# Mutating a nanobody against a GNAT family acetyltransferase

The starting design is a 126-residue nanobody that sits across a strand and a helix of its target, a GNAT family acetyltransferase from Bacillota. Every structure and outcome here is a computational prediction, and none comes from an assay.

Target, possibly one domain of the protein: MIEIRYVKAEDKEFWYSLDKHLPEREFVNKISNKRGYILLDNNKPIGLLRYNLFWDNTPFCTMLYIDCNYHRKGYGKKLMEMFLIKGI

Starting nanobody: QVQLVESGGGLVQPGGSLRLSCAASGSTLTVYLSGWYRQAPGKQRELVAHIYRSGRIDYADSVKGRFTISRDNAKNTVYLQMNSLKPEDTAVYYCNEEYFEIVGDRIYYNEEWQSWGQGTQVTVSS

Predicted complex (target, then binder):
Amino acid sequence: MIEIRYVKAEDKEFWYSLDKHLPEREFVNKISNKRGYILLDNNKPIGLLRYNLFWDNTPFCTMLYIDCNYHRKGYGKKLMEMFLIKGI
Amino acid sequence: QVQLVESGGGLVQPGGSLRLSCAASGSTLTVYLSGWYRQAPGKQRELVAHIYRSGRIDYADSVKGRFTISRDNAKNTVYLQMNSLKPEDTAVYYCNEEYFEIVGDRIYYNEEWQSWGQGTQVTVSS
């Protein structure tokens, strides 16, 4: 069972295990502005996506990470699709 | 529950065209992905084209530029326009749908949430 949801504060350790260079203030902003997603496989977090707005209205994906043990299983595409659906 | 019915197959000469249709009925889940696969005798089933809920489209390299997938949401129907057909395109073409569930601000997927049609024969020969 795959779940995709907005990032929460409780996801901080997982987030920084993959996205090591995001300033902590920006991590907080991703939570409050709903510009970060978590992908979970059977409740285990395995992927993330974050984006910015260009020109104040154009979503642009700035990072997409999938745990290396879960590559080539279509998880990146599922996470991108959520970004595209929610951005619509 | 979900029934997928393909139509539009047949016999055609090389260079000809066919349009396949896949009509869906009975679904209670949201379609994440619709697509066409094909299987020639003695070969494994292979992807031909996908169309995602967002409108993103993928094609197999062997059909890119010749085939066009499209969707009519009002009719719950997905089409495959096949132009410049070659003998190598001879196969049974299958319609497939994959589903997801949207609950509030969350999306759920299960690999088992998909449906297949029974297939339609496409034969390209002189």
């Amino acid at each position: 069972m795959i779940e995709i949801r907005y990032v929460k504060a409780e996801d901080k350790e997982f987030w920084y295990s993959l996205d090591k260079h995001l300033p902590e203030r920006e991590f907080v902003n991703k939570i409050s502005n709903k510009r970060g997603y978590i992908l979970l496989d059977n409740n285990k977090p395995i992927g993330l996506l974050r984006y910015n707005l260009f020109w104040d209205n154009t979503p642009f994906c700035t990072m997409l990470y999938i745990d290396c043990n879960y590559h080539r299983k279509g998880y990146g595409k599922k996470l991108m699709e959520m970004f595209l659906i929610k951005g619509i | 529950q979900v029934q997928l019915v393909e139509s539009g197959g047949g016999l055609v000469q090389p260079g000809g065209s066919l349009r396949l249709s896949c009509a869906a009925s009975g679904s209670t889940l949201t379609v994440y992905l619709s697509g066409w696969y094909r299987q020639a005798p003695g070969k494994q089933r292979e992807l031909v084209a996908h169309i995602y809920r967002s409108g993103r489209i993928d094609y197999a390299d062997s059909v890119k530029g010749r085939f066009t997938i499209s969707r009519d949401n009002a009719k719950n129907t997905v089409y495959l326009q096949m132009n410049s057909l070659k003998p190598e395109d001879t196969a049974v073409y299958y319609c497939n749908e994959e589903y997801f569930e949207i609950v509030g601000d969350r999306i759920y997927y299960n690999e088992e949430w998909q449906s297949w049609g029974q297939g339609t024969q496409v034969t390209v020969s002189s």

Numbering runs sequentially along each chain, with no antibody scheme. In CDR3, the nanobody's Ile107 and Tyr109 pair backbone to backbone with the target's Ile4 and Ile2, while Arg106 forms a salt bridge with the target's Glu3. Tyr32 in CDR1 and Tyr52 and Ser54 in CDR2 gather around Glu81 on the target's helix.

Each variant is built on the best design so far, called the template.

## Y32K, I107P and Y109V

Are Y32K, I107P and Y109V favourable together? No, they are predicted to be highly unfavourable, and the variant finds no reliable pose.

Proline lacks a backbone NH, so it could disrupt the pairing of position 107 with the target's Ile4. But the aromatic rings against the target's Glu81 and Ile2 also disappear, so the blame can't be assigned.

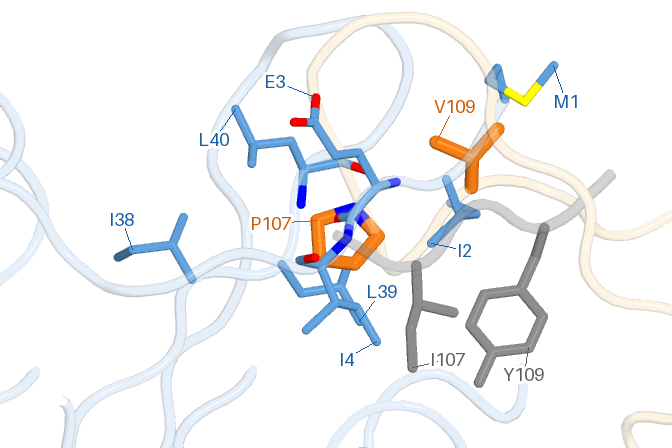
I107P and Y109V laid onto the earlier pose near the target's Ile2 and Ile4, with old side chains gray, new ones orange and target residues blue. Dashes in these pictures mark polar contacts in a single prediction; the text follows the consensus of the predictions, so the two can differ.

## F100L, D105N and R106K

Does F100L with D105N and R106K make a stronger or weaker binder? Weaker, the prediction says.

Leu100 only grazes the target's Met82 and Ile85, where phenylalanine rested on Ile85. Lys106 keeps the salt bridge to the target's Glu3 but loses arginine's packing. Asn105 adds a backbone hydrogen bond to the target's Lys86, apparently too little to compensate.

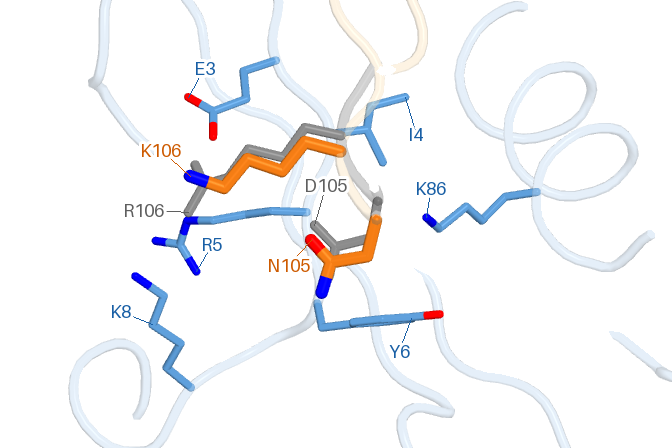
R106K and D105N near the target's Glu3, Arg5, Tyr6 and Lys86.

## I107V

Is I107V likely to gain or lose affinity? Probably neither: predicted affinity holds, and the template stays.

Valine is one carbon smaller but equally suited to a strand. Like isoleucine, it pairs with the target's Ile4 and touches Met82.

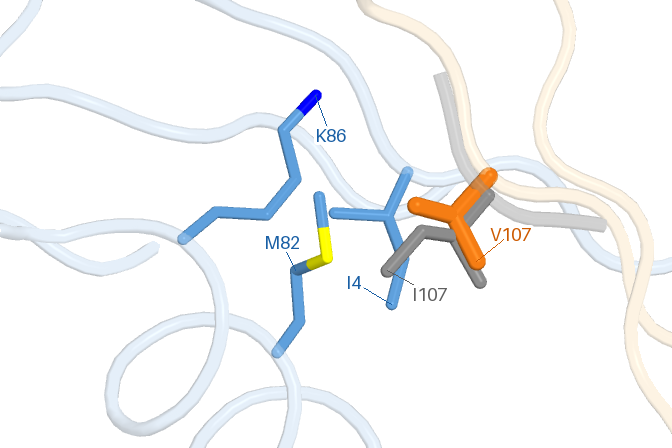
I107V beside the target's Ile4, Met82 and Lys86.

## D105M

Does D105M damage binding? It does: predicted binding suffers badly, and no trustworthy pose emerges.

Aspartate lay against the target's Tyr6. Methionine removes a negative charge near several target lysines and may alter the loop's shape, though the contacts can't explain so large a drop.

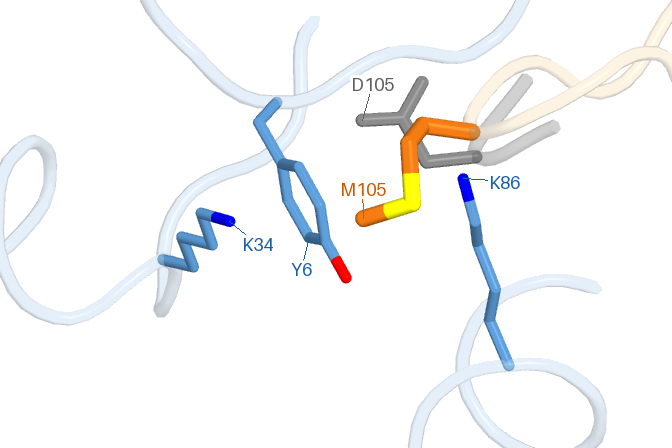
D105M near the target's Tyr6, Lys34 and Lys86.

## Y109F

Is Y109F a favourable change? Yes, the prediction favours it, and it becomes the template.

Phenylalanine keeps the backbone pairing with the target's Ile2 and still lies against Ile2 and Lys78, though no longer Ile4. A ring without a hydroxyl may suit these greasy surroundings better, but no new contact accounts for the gain.

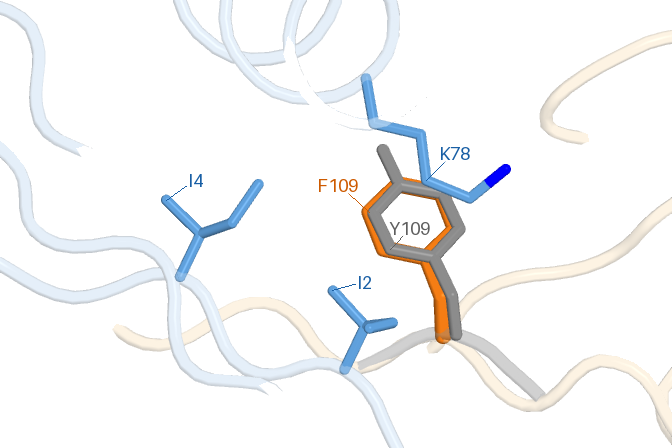
Y109F among the target's Ile2, Ile4 and Lys78.

## Y32L, Y108H and F109V

Is the Y32L, Y108H, F109V variant stronger or weaker than the template? It is predicted to be weaker.

Leu32 leaves the target's Lys78 and Glu81 for Met82. His108 gains a hydrogen bond to the target's Glu3, but Val109 loses the side-chain packing on Ile2. Smaller side chains at 32 and 109 may cover the surface less well.

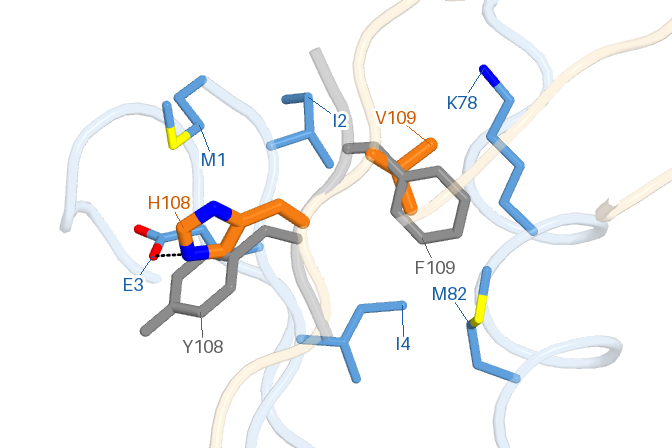
F109V and Y108H near the target's Met1, Ile2, Glu3 and Lys78.

## D105E

Should D105E gain or lose affinity? Neither: it is expected to match the template, which stays in place.

Glutamate keeps the charge and the contact with the target's Tyr6. It trades a backbone hydrogen bond to the target's Lys86 for a salt bridge with Lys34, seemingly an even exchange.

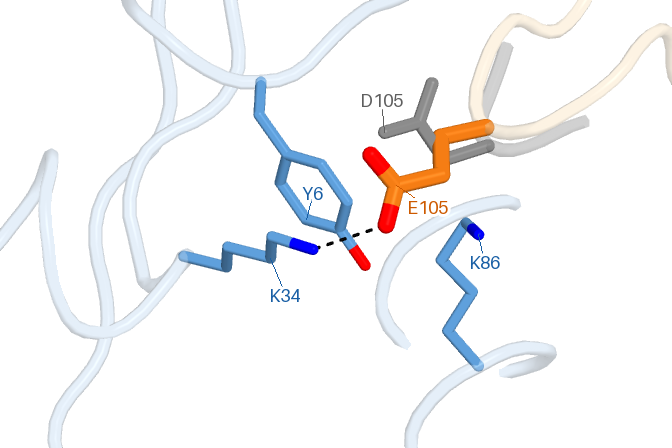
D105E with the target's Tyr6, Lys34 and Lys86.

## Y52W, S54Y and R106K

Do Y52W, S54Y and R106K harm binding? They do; modelled binding suffers.

Trp52 keeps the target's Lys77 but loses Glu81. Tyr54 reaches the target's Met80, giving up serine's hydrogen bond to Glu81, and Lys106 no longer forms a salt bridge with Glu3. The nanobody's Arg56 and Asp58 lose salt bridges too, suggesting that bulkier residues unsettle CDR2.

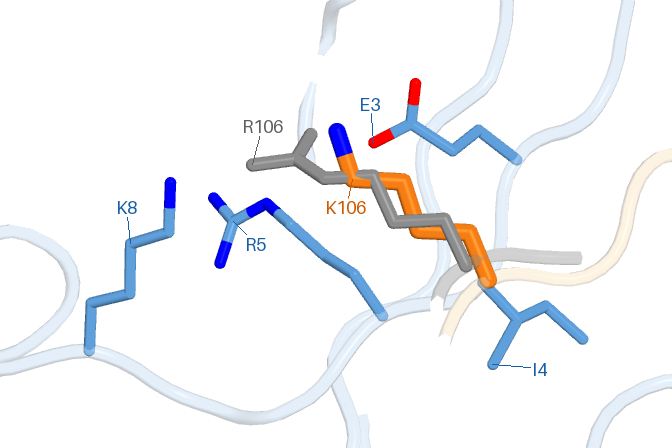
R106K near the target's Glu3, Arg5 and Lys8.

## S54L, Y108S and F109Y

Is combining S54L, Y108S and F109Y favourable? No, the computed outcome is far worse, with no dependable pose.

Leucine can't supply serine's side-chain hydrogen bond to the target's Glu81, and Ser108 offers little to cover the target's Met1 and Glu3. Tyr109 also undoes the earlier gain. All three may contribute.

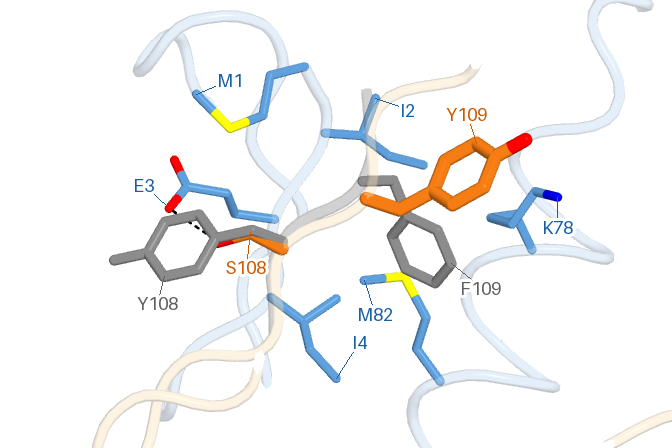
F109Y and Y108S near the target's Met1, Ile2, Glu3 and Lys78.

## R56S, E101R and I107V

Do R56S, E101R and I107V give a stronger or weaker binder? A stronger one by prediction, and all three are carried forward.

Arg56 formed a salt bridge with the target's Glu81 but sat close to its positively charged Lys77. Serine hydrogen-bonds to Glu81 without that repulsion. Position 101 has no lasting target contact before or after, and I107V was neutral alone. R56S is thus a plausible cause, though it isn't isolated.

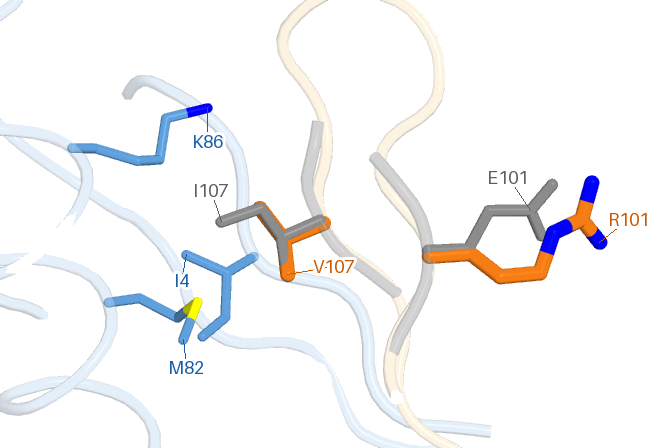
I107V and E101R, with the target's Ile4, Met82 and Lys86.

## Y52W, R106N and V107A

Is affinity likely to rise or fall with Y52W, R106N and V107A? It is predicted to fall.

Asn106 reduces the salt bridge with the target's Glu3 to a hydrogen bond. Trp52 and Ala107 keep their predecessors' partners, although alanine offers the target's Met82 less surface. The nanobody's Tyr32 and Ser56 also lose touch with the target's Glu81.

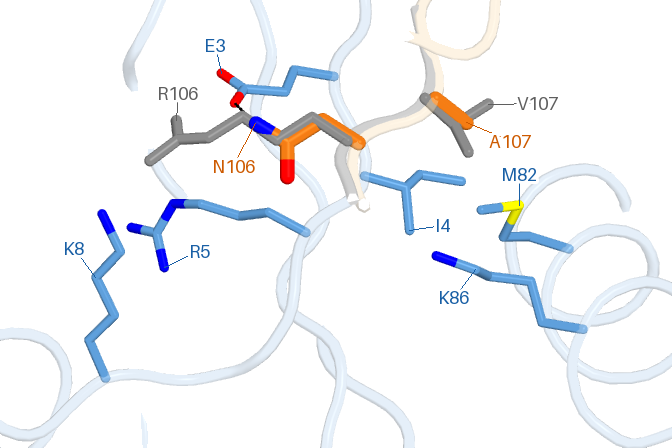
R106N and V107A near the target's Glu3, Ile4, Arg5 and Met82.

## Y32D, D105Q and Y108F

Does binding suffer with Y32D, D105Q and Y108F? In the model, it does.

Asp32 forms a salt bridge with the target's Lys78, but gives up the ring's broad packing on Lys78, Glu81 and Met82. Gln105 loses the backbone hydrogen bond to the target's Lys86, while Phe108 sits much as tyrosine did. The new charge pair seems not to repay these losses.

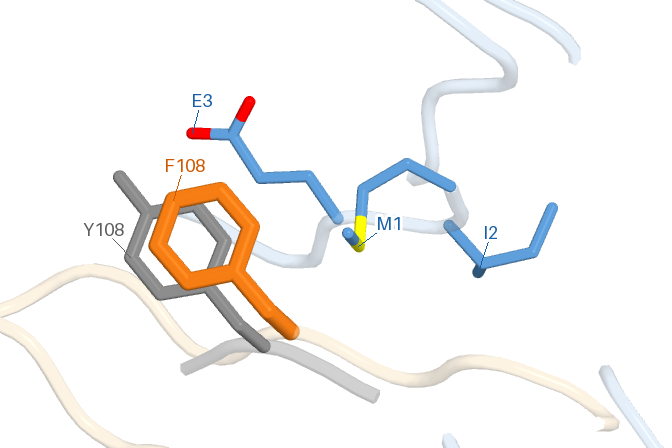
Y108F beside the target's Met1, Ile2 and Glu3.

## Y32R, D105S and V107Y

Are Y32R, D105S and V107Y favourable as a set? No, they are predicted to be unfavourable.

Arg32 pairs with the target's Glu81 but brings positive charge near Lys78. The nanobody's Ser54 and Ser56 both lose their hydrogen bonds to Glu81, perhaps displaced by the arginine. Ser105 keeps only the target's Tyr6, and Tyr107 finds no partners beyond valine's.

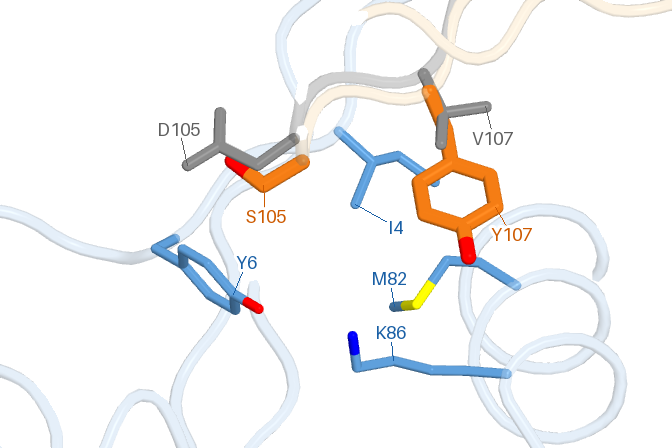
V107Y and D105S near the target's Ile4, Tyr6, Met82 and Lys86.

## S56R, V107I and F109Y

Is the S56R, V107I, F109Y variant stronger or weaker? Weaker, as computed.

All three restore starting residues. Arg56 regains its salt bridge with the target's Glu81, Ile107 matches valine's contacts, and Tyr109 lacks phenylalanine's contact with the target's Met82. The drop fits the earlier preference for Phe109 and possibly Ser56.

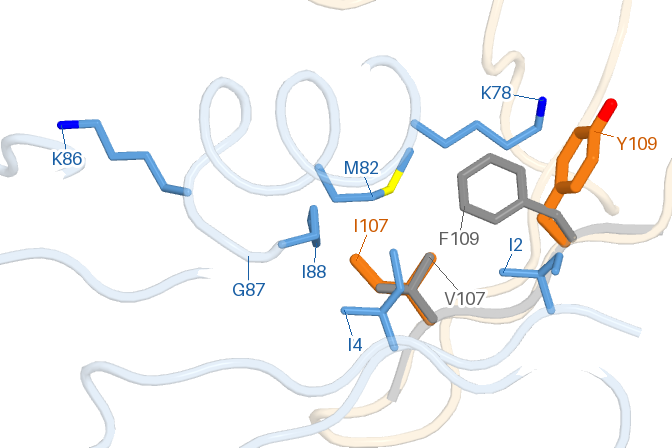
F109Y and V107I near the target's Ile2, Ile4, Lys78 and Met82.

## R53K, F100S and Y108R

Are R53K, F100S and Y108R likely to gain or lose affinity? They are predicted to gain, and this variant becomes the template.

Arg108 keeps tyrosine's packing on the target's Met1 and Glu3 and adds a salt bridge to Glu3. Lys53 still rests on the target's Ile85, while Ser100 gives up contact with Met82. Nearby, the nanobody's Asp105 pairs with the target's Lys8, and Arg106 hydrogen-bonds to Asn43. These polar contacts may explain the gain, though no single mutation can be credited.

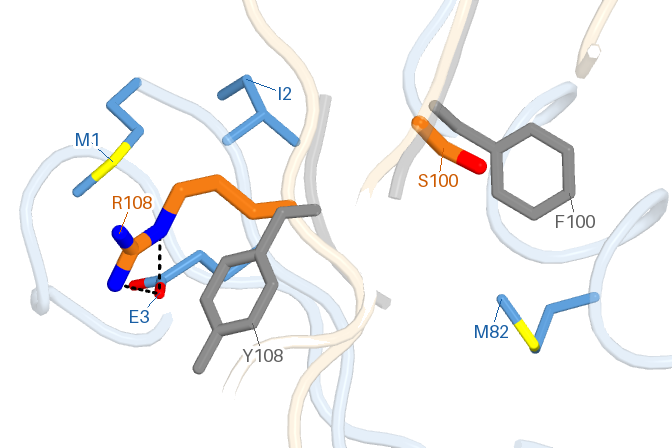
Y108R and F100S near the target's Met1, Glu3 and Met82.

## Y32L, R108V and Q114N

Do Y32L, R108V and Q114N damage binding? They do; predicted binding drops sharply.

Val108 still touches the target's Met1 and Glu3 but can't form the salt bridge. Leu32 lies against the target's Lys78 and Glu81, the nanobody's Ser56 loses its hydrogen bond, and position 114 has no steady contact either way. The lost charge pair is a likely factor, but may not explain the size of the drop.

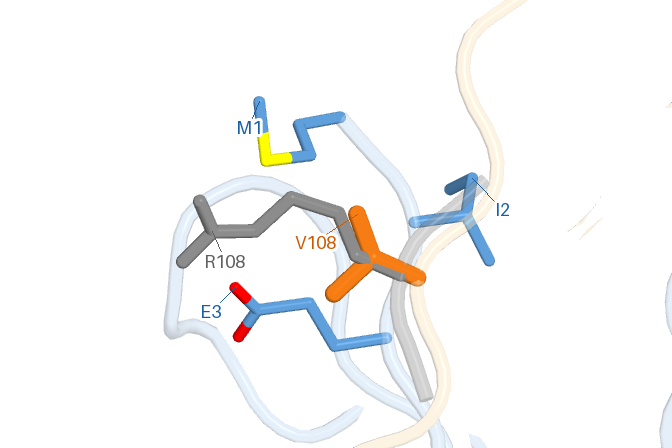
R108V beside the target's Met1, Ile2 and Glu3.

## What this target wants

The best design carries R53K, R56S, F100S, E101R, I107V, Y108R and Y109F. It is predicted to bind far better than the start, with a confidently modelled interface.

Final nanobody: QVQLVESGGGLVQPGGSLRLSCAASGSTLTVYLSGWYRQAPGKQRELVAHIYKSGSIDYADSVKGRFTISRDNAKNTVYLQMNSLKPEDTAVYYCNEEYSRIVGDRVRFNEEWQSWGQGTQVTVSS

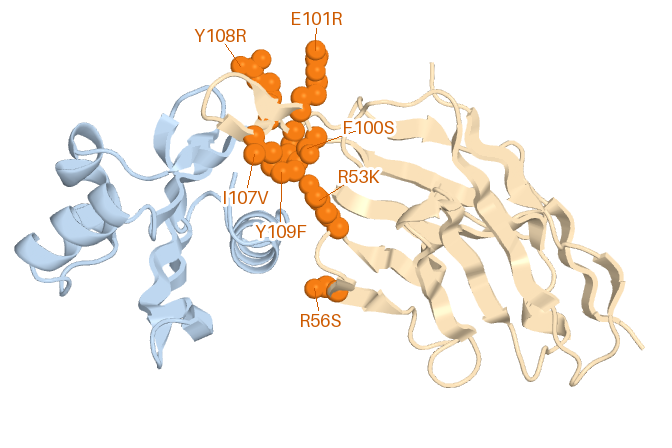
The final complex, with the target pale blue, the nanobody pale orange and side chains that differ from the start as orange spheres.

Along the target's first strand, the predictions favour CDR3 backbone pairing with Ile2 and Ile4. Valine or isoleucine suits nanobody position 107, and phenylalanine beats tyrosine at 109. They also favour arginines at 106 and 108, both reaching the target's Glu3, and an acidic residue at 105.

On the helix, they favour tyrosines at nanobody positions 32 and 52, with small hydrogen-bonding serines at 54 and 56 around the target's Glu81.

They argue against methionine at 105 and, less firmly, against proline at 107, valine at 109, bulk at 54 and replacing Tyr32 or Arg106. These last changes were only tried alongside others, so their individual effects remain uncertain.